Editing a minibinder against a GNAT acetyltransferase

The target is a GNAT family acetyltransferase from Rhodobacterales, or possibly one domain of it: MLDHHRRQIAFRVIHDTDRAFLRQVYAATREWEFTLTVWPEDEKRDFLQRQFEAQDLHYARAFPGAVRRIITLDGTDIGRLYIDRRDEVLHIIELSLLPAWQRRGIGTDILRSLLNEAHGGKVPVRLKVERTSPALRLYQRHGFRQTGSEGHHLSLEWRPDTRPREL

The starting design is a helical minibinder of 71 residues: GIDAEALRREAKRVHATGNEDAAKAYKSYIDQQIDRNLADPNGSPRDFQLLRLAFRTLQEAIAVLQAKKDQ

Backbone model:
Amino acid sequence: MLDHHRRQIAFRVIHDTDRAFLRQVYAATREWEFTLTVWPEDEKRDFLQRQFEAQDLHYARAFPGAVRRIITLDGTDIGRLYIDRRDEVLHIIELSLLPAWQRRGIGTDILRSLLNEAHGGKVPVRLKVERTSPALRLYQRHGFRQTGSEGHHLSLEWRPDTRPREL
Amino acid sequence: GIDAEALRREAKRVHATGNEDAAKAYKSYIDQQIDRNLADPNGSPRDFQLLRLAFRTLQEAIAVLQAKKDQ
Repeated sequence: MLDHHRRQIAFRVIHDTDRAFLRQVYAATREWEFTLTVWPEDEKRDFLQRQFEAQDLHYARAFPGAVRRIITLDGTDIGRLYIDRRDEVLHIIELSLLPAWQRRGIGTDILRSLLNEAHGGKVPVRLKVERTSPALRLYQRHGFRQTGSEGHHLSLEWRPDTRPREL
Repeated sequence: GIDAEALRREAKRVHATGNEDAAKAYKSYIDQQIDRNLADPNGSPRDFQLLRLAFRTLQEAIAVLQAKKDQ
């Protein structure tokens, strides 16, 4: 018998007042990328804010029908999940957690839930990831395969179970 | 080798021009430099960070300019 106080992972609607939190998630997950360069703190903050706004514009144009959610753990906001469900594919646009919540299996649990959904719906899952991202190993361990590259970004795809027809 | 500080400064200048075609062309060039840095076993991690920041500056320029055209 295994009875732990399971912490509840949930997804909540994004309101206009959540924009500061979304910027925080964006900025916190990119802090490591500034460690070898010299930046005044306010200049770095302004740059990251502009980068978040630019990403937001890009996602709105590329995925106008995407579902965007804040990830919560026992009611605490811990990250963001953006997905685009189309008839023939599920796109994971963004799955990111604040650093304090990383490496606790939360991202894995969310990814597995999305793969279970895609399996039942008989659709592939697609995403883009940077070559240097730690998440690349996570995706590969779950059966994602590289389908392309554009510079330092990789396109990955997971397909629902199909029996191999050749060795 | 390559002067990543200079490339980052040039990316800022290109961003300031408001020229989408120039931003796209320079972003492609920066992306190639990132690829070369990552493929080089002696590639500078600091140069990677600088090149990545240059790439992001140009990506921002493109996204903002494209959004303005849609309005």

The site on the target includes a helix and loop running from Arg30 to Trp39, a helical face from Phe47 to Arg61, and the strand and loop segments around Arg131 and His152. The binder meets it mainly with helix 3, helped by helix 2. All structures and binding outcomes here are computer predictions, not measurements. Each mutant edits the best binder so far, called the reference.

Problem: What does Arg46Trp do in helix 3?

Solution: It is predicted to be very damaging. Arg46 lies against target Leu36 and hydrogen bonds to its backbone, a bond that a rigid indole may be unable to reproduce. The mutant cannot be placed reliably on the target, and the starting design remains the reference.

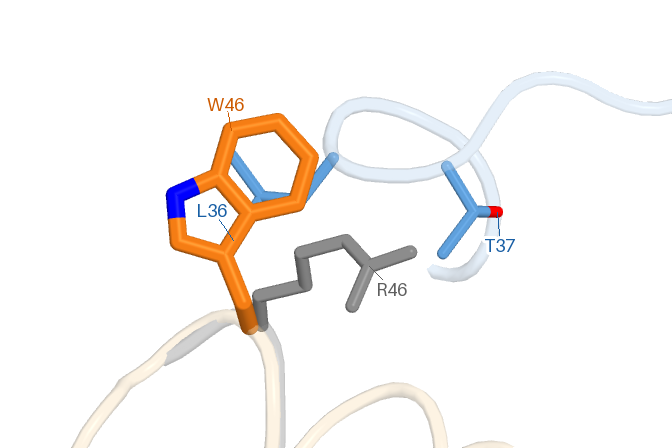
Arg46Trp beside target Leu36 and Thr37, with the old side chain gray, the new one orange and target residues blue. Throughout, dashed lines are the polar contacts of just the one model drawn; the text follows the consensus of the predictions, so the two can differ.

Problem: How does Ile34Tyr fare in helix 2?

Solution: Predicted binding is much weaker, and the edit is dropped. Ile34 rests on target His152. Tyrosine is longer and more polar and may not fit that space, though there is no trustworthy model of the mutant complex to confirm this.

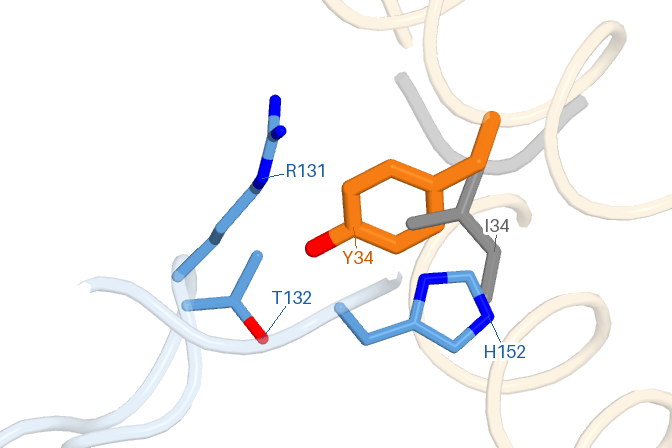
Ile34Tyr with target Arg131, Thr132 and His152.

Problem: What happens when Gln49Glu swaps an amide for an acid in helix 3?

Solution: The swap is predicted to be severely damaging and is discarded. Gln49 hydrogen bonds to target Thr35 and the backbone of Trp32 and Leu36. Glutamate has nearly the same shape, but its side chain cannot donate hydrogen bonds to backbone carbonyls, which may be why no convincing bound arrangement emerges.

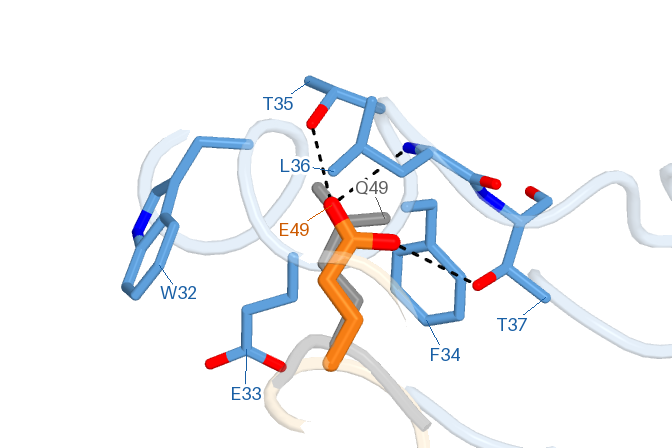
Gln49Glu with the target stretch from Trp32 to Thr37.

Problem: What comes of Ala63Ile, further along helix 3?

Solution: Predicted binding is much stronger, and this mutant becomes the reference. Alanine reaches only target Ala54, whereas isoleucine also covers Leu57 and His58. Burying more of this helical face probably outweighs the loss of contact between binder Gln66 and target Arg61.

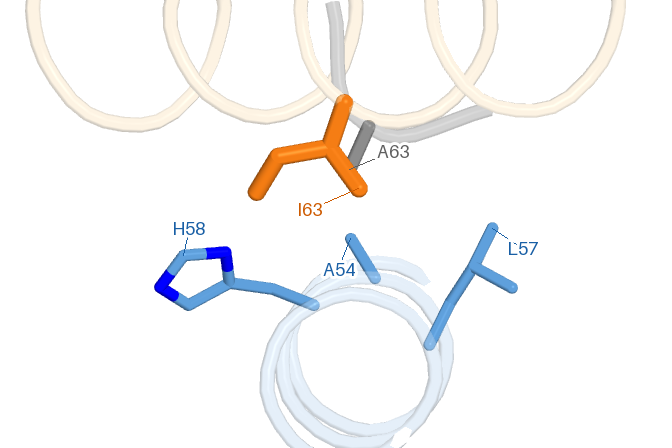
Ala63Ile with target Ala54, Leu57 and His58.

Problem: How does the interface respond to Gln49Phe?

Solution: The edit is predicted to be damaging, so glutamine stays. The ring lies against target Trp32, Glu33, Phe34, Leu36 and Thr37, but the amide's hydrogen bonds vanish, and binder Asp31 loses its hold on target Gly151 and His152. Broader packing seems a poor substitute for those polar bonds.

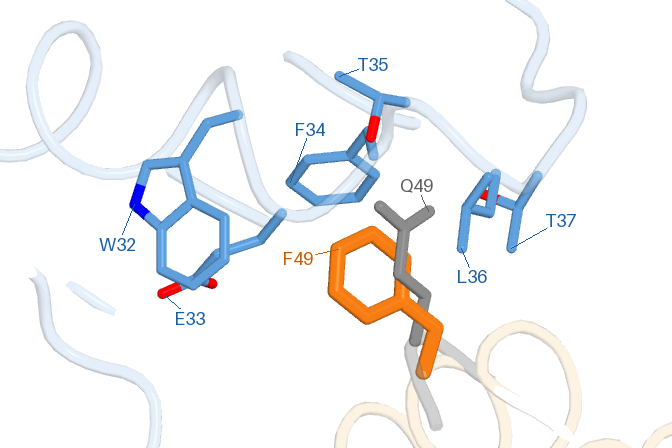
Gln49Phe with target residues Trp32 through Thr37.

Problem: What is the combined effect of Arg46Tyr/Arg56Met/Glu60Leu/Asp70Leu in helix 3?

Solution: Predicted binding is far weaker, and the reference stands. The edits remove the side chain that bonds to the target's Leu36 backbone, along with those forming salt bridges to its Glu130, Arg50 and Arg61. Losing so much polar pairing could explain why the binder finds no dependable placement, but no single edit can be blamed.

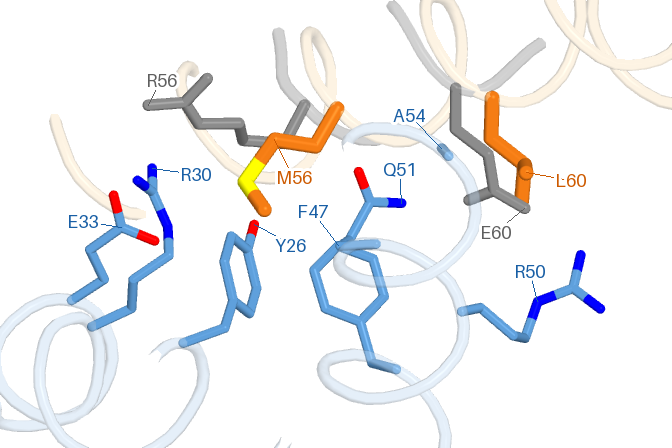
Arg56Met/Glu60Leu with target residues including Arg30, Arg50, Gln51 and Ala54.

Problem: What does Arg56His do alone?

Solution: It is predicted to be tolerated, with no clear gain, and is not kept. Histidine retains the backbone hydrogen bond with target Gln51. It gives up a salt bridge to target Glu130 but also avoids the like charge of target Arg30, so the effects may cancel.

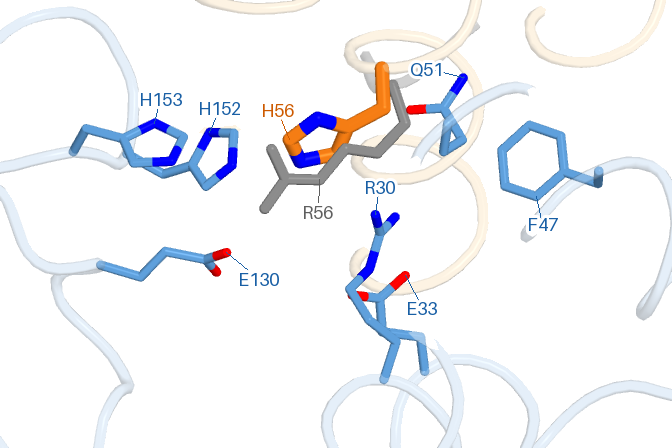
Arg56His with target residues including Arg30, Gln51 and Glu130.

Problem: Does Leu38Val in helix 2 make a difference?

Solution: Predicted binding is essentially unchanged, and the reference keeps leucine. Both side chains rest on target Thr132, suggesting that the shorter one is enough for this contact.

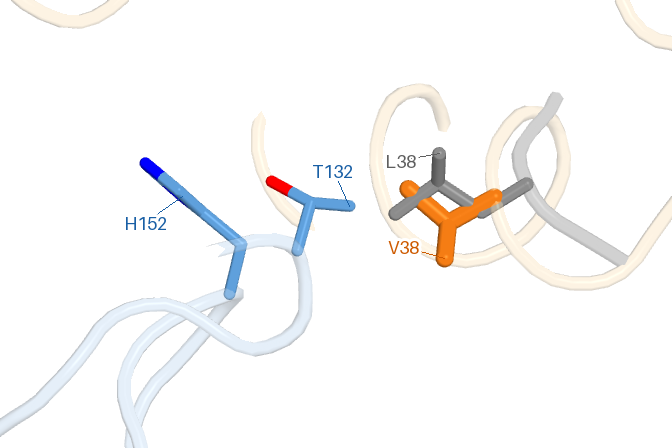
Leu38Val with target Thr132 and His152.

Problem: What follows from Leu53Phe in helix 3?

Solution: The edit is predicted to be advantageous and joins Ile63 in the reference. Leucine sits among target Phe34, Trp39 and Phe47. Phenylalanine keeps these neighbors and extends to target Glu33 and Thr37, probably filling the aromatic cluster more completely. Nearby, binder Arg56 gains a salt bridge to target Glu33.

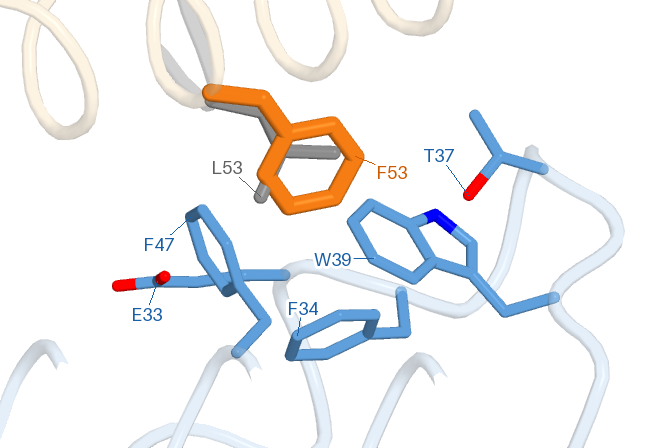
Leu53Phe with target Glu33, Phe34, Thr37, Trp39 and Phe47.

Problem: How does Arg8Tyr/Thr17Ser/Phe53Leu/Ile63Ala, spanning helices 1 and 3, compare?

Solution: Its predicted binding is much weaker, and it is set aside. In helix 1, Tyr8 touches target Trp39 as arginine does, and position 17 has no lasting contact either way. The likelier cause is in helix 3, where both earlier gains are reversed, reducing coverage of target Thr37, Leu57 and His58.

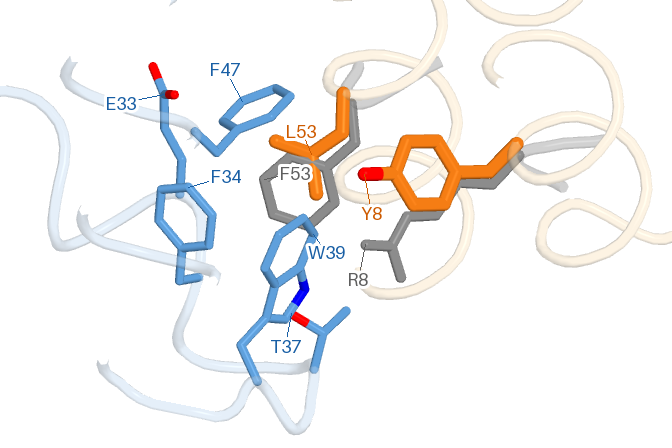
Arg8Tyr/Phe53Leu with target residues including Phe34, Trp39 and Phe47.

Problem: What about Arg8Ala/Gln49Val/Phe53Leu/Arg56Leu?

Solution: This set is predicted to be damaging and is not carried forward. Ala8 loses target Trp39, Val49 only grazes the loop that glutamine bonds to, Leu53 covers less surface, and Leu56 cannot form salt bridges with target Glu33 and Glu130. Helix 2 also sheds contacts, and the costs cannot be separated.

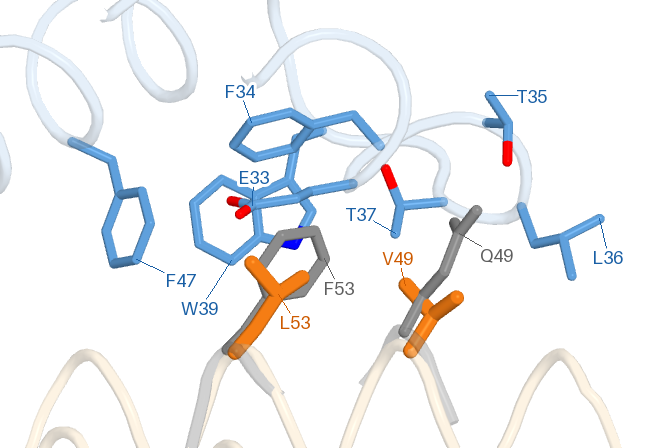
Gln49Val/Phe53Leu with target Glu33 through Thr37, Trp39 and Phe47.

Problem: What changes with Arg52Lys in helix 3?

Solution: Predicted binding holds about level, so the reference is unchanged. Lysine trades contacts with target Trp32 and Thr132 for packing against His152, and helix 2 loses some contacts. The salt bridges to target Glu33 and Glu130 survive, which suggests that positive charge matters more here than exact shape.

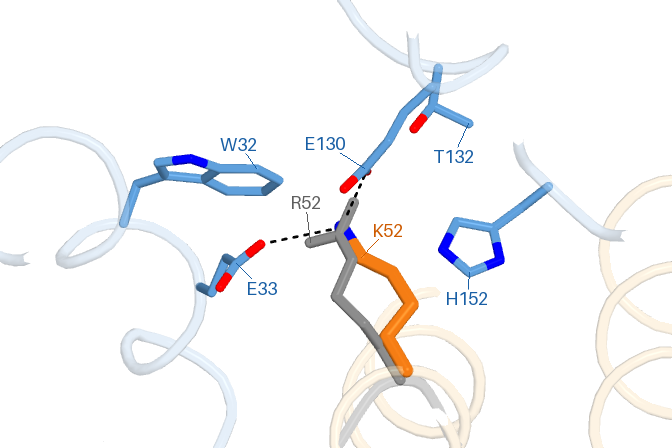
Arg52Lys with target Trp32, Glu33, Glu130, Thr132 and His152.

Problem: How does Pro45Leu fare near the start of helix 3?

Solution: Predicted binding is weaker, and proline stays. Leucine makes fuller contact with target Leu36, which proline only brushes, so the contacts do not explain the result. Proline often suits the first turn of a helix and may help set its geometry here.

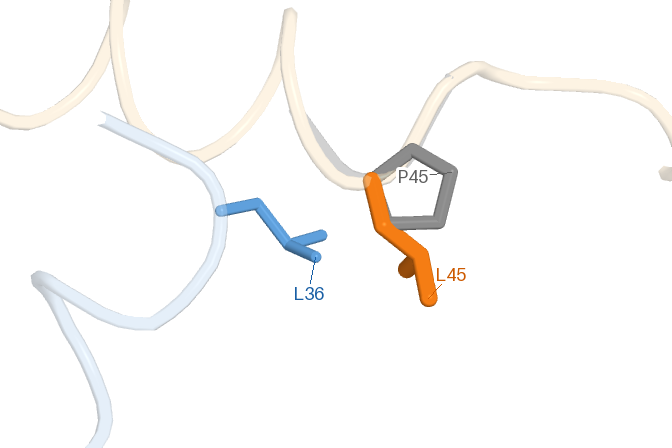
Pro45Leu with target Leu36.

Problem: What does Ile63Glu do?

Solution: It is predicted to be damaging, and isoleucine is retained. Glutamate hydrogen bonds to target His58 and forms a salt bridge with target Arg61, but no longer covers that helix's Ala54 and Leu57. Polar pairs must compete with water, and these apparently do not repay the lost nonpolar packing.

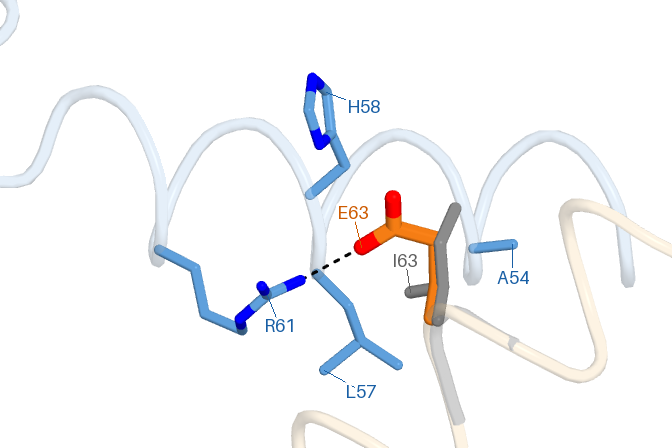
Ile63Glu with target Ala54, Leu57, His58 and Arg61.

Problem: What results from Arg46Gly/Phe53Tyr/Ile63Leu/Val64Ile, all in helix 3?

Solution: The combination is predicted to be highly damaging and is dropped. Glycine removes the side chain that holds target Leu36 and may loosen the helix, while tyrosine brings a hydroxyl toward the aromatic cluster. The other edits reshape the surface facing target Leu57. With no reliable bound structure, these remain only possible causes.

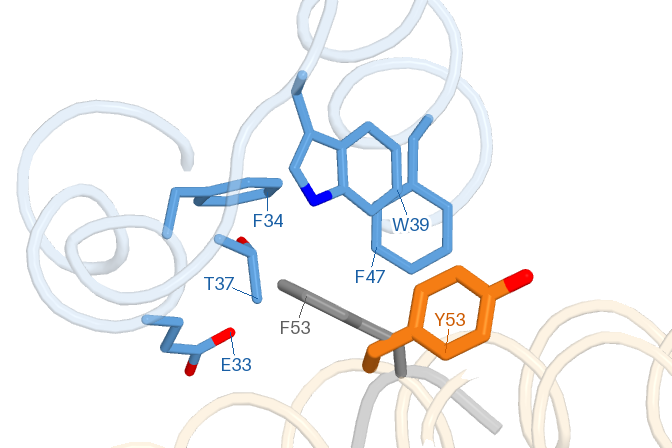
Phe53Tyr, overlaid on the reference's pose, with target Glu33, Phe34, Thr37, Trp39 and Phe47.

Problem: Does Gln66Glu matter, late in helix 3?

Solution: The edit is predicted to be neutral and is not adopted. Either residue merely skims target Arg61. An opposite charge nearby does not guarantee a salt bridge, and none appears here.

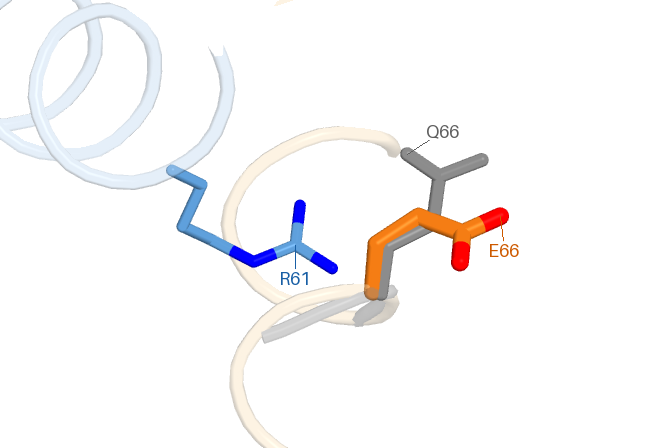
Gln66Glu with target Arg61.

Problem: How does Asp35Leu/Phe48His/Arg52Lys/Arg56Asp, across helices 2 and 3, perform?

Solution: Predicted binding is stronger, and all four edits enter the reference. Leu35 exchanges a salt bridge with target Arg131 for packing against that residue and target Gly151 and His152. His48 rests on target Thr132 as phenylalanine does, and Lys52 still pairs with target Glu33 and Glu130. Asp56 turns a repulsion from target Arg30 into a salt bridge, although it gives up arginine's own bridges and sits near the like charge of target Glu33. The new packing and charge pairing are plausible contributors, but neither is tested alone.

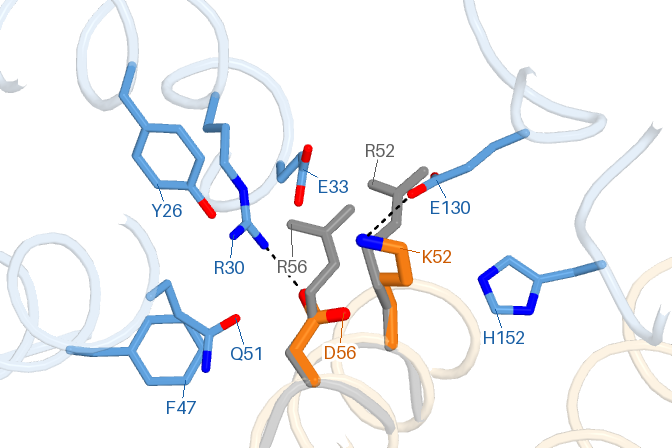
Arg52Lys/Arg56Asp with target residues including Arg30, Glu33, Gln51 and Glu130.

Problem: What is the effect of His48Ser?

Solution: It is predicted to be tolerated without improving on the reference, which keeps histidine. Serine loses contact with target Thr132, while binder Lys52 gains a hydrogen bond to it and other nearby contacts shift. The ring at position 48 appears dispensable.

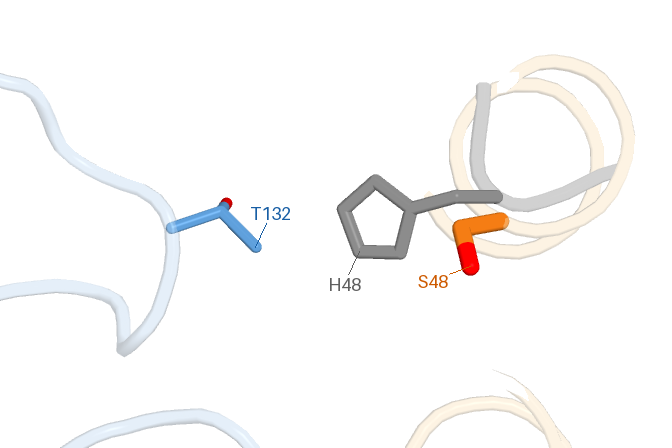
His48Ser with target Thr132.

Problem: What happens with Leu38Met/Phe53Asn/Thr57Met/Asp70Asn?

Solution: Predicted binding is weaker, so the reference holds. The small, polar Asn53 still meets target Trp39 and Phe47 but loses Phe34 and Thr37, and Asn70 forfeits the salt bridge to target Arg61. The methionines make much the same contacts as the residues they replace, leaving positions 53 and 70 as the likelier causes.

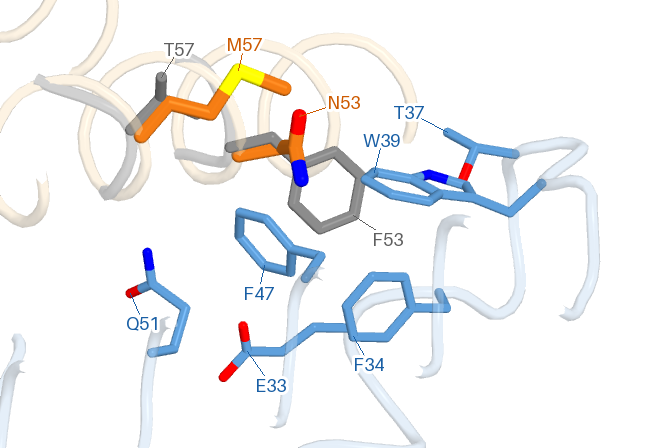
Phe53Asn/Thr57Met with target residues including Phe34, Trp39, Phe47 and Gln51.

The best design overall carries Asp35Leu/Phe48His/Arg52Lys/Leu53Phe/Arg56Asp/Ala63Ile. Its interface is modelled with confidence, and its predicted binding is much stronger than that of the starting design.

Its sequence is: GIDAEALRREAKRVHATGNEDAAKAYKSYIDQQILRNLADPNGSPRDHQLLKFAFDTLQEAIIVLQAKKDQ

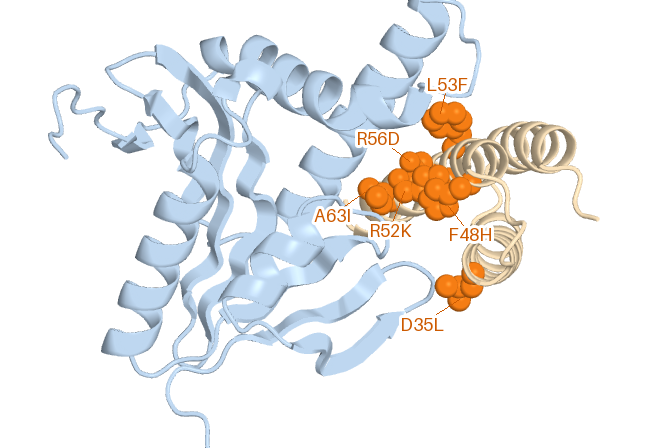
The whole final complex, with the target pale blue, the binder pale orange and side chains that differ from the start as orange spheres.

Against this target, the predictions favor two nonpolar anchors on binder helix 3: phenylalanine at 53, among target Phe34, Trp39 and Phe47, and isoleucine at 63, across target Ala54, Leu57 and His58. Each is advantageous as a single edit. At the target's Leu36 loop they favor hydrogen bond donors, binder Gln49 and Arg46, with Pro45 kept beside them. On helix 2, they prefer Ile34 to a bulky tyrosine against target His152.

The favored charge pattern has arginine or lysine at binder position 52, facing target Glu33 and Glu130, and acids at 60 and 70, facing target Arg50 and Arg61, although those acids are never edited alone. Binder Leu35 and Asp56 are likewise supported only as part of a group. Positions 38, 48 and 66 tolerate the single edits tried.

The predictions argue against an acid or aromatic ring at binder position 49, tryptophan at 46, and smaller or polar replacements for either anchor. Extra contact alone is a poor guide, since leucine at 45 and phenylalanine at 49 both pack more extensively against the target yet weaken predicted binding.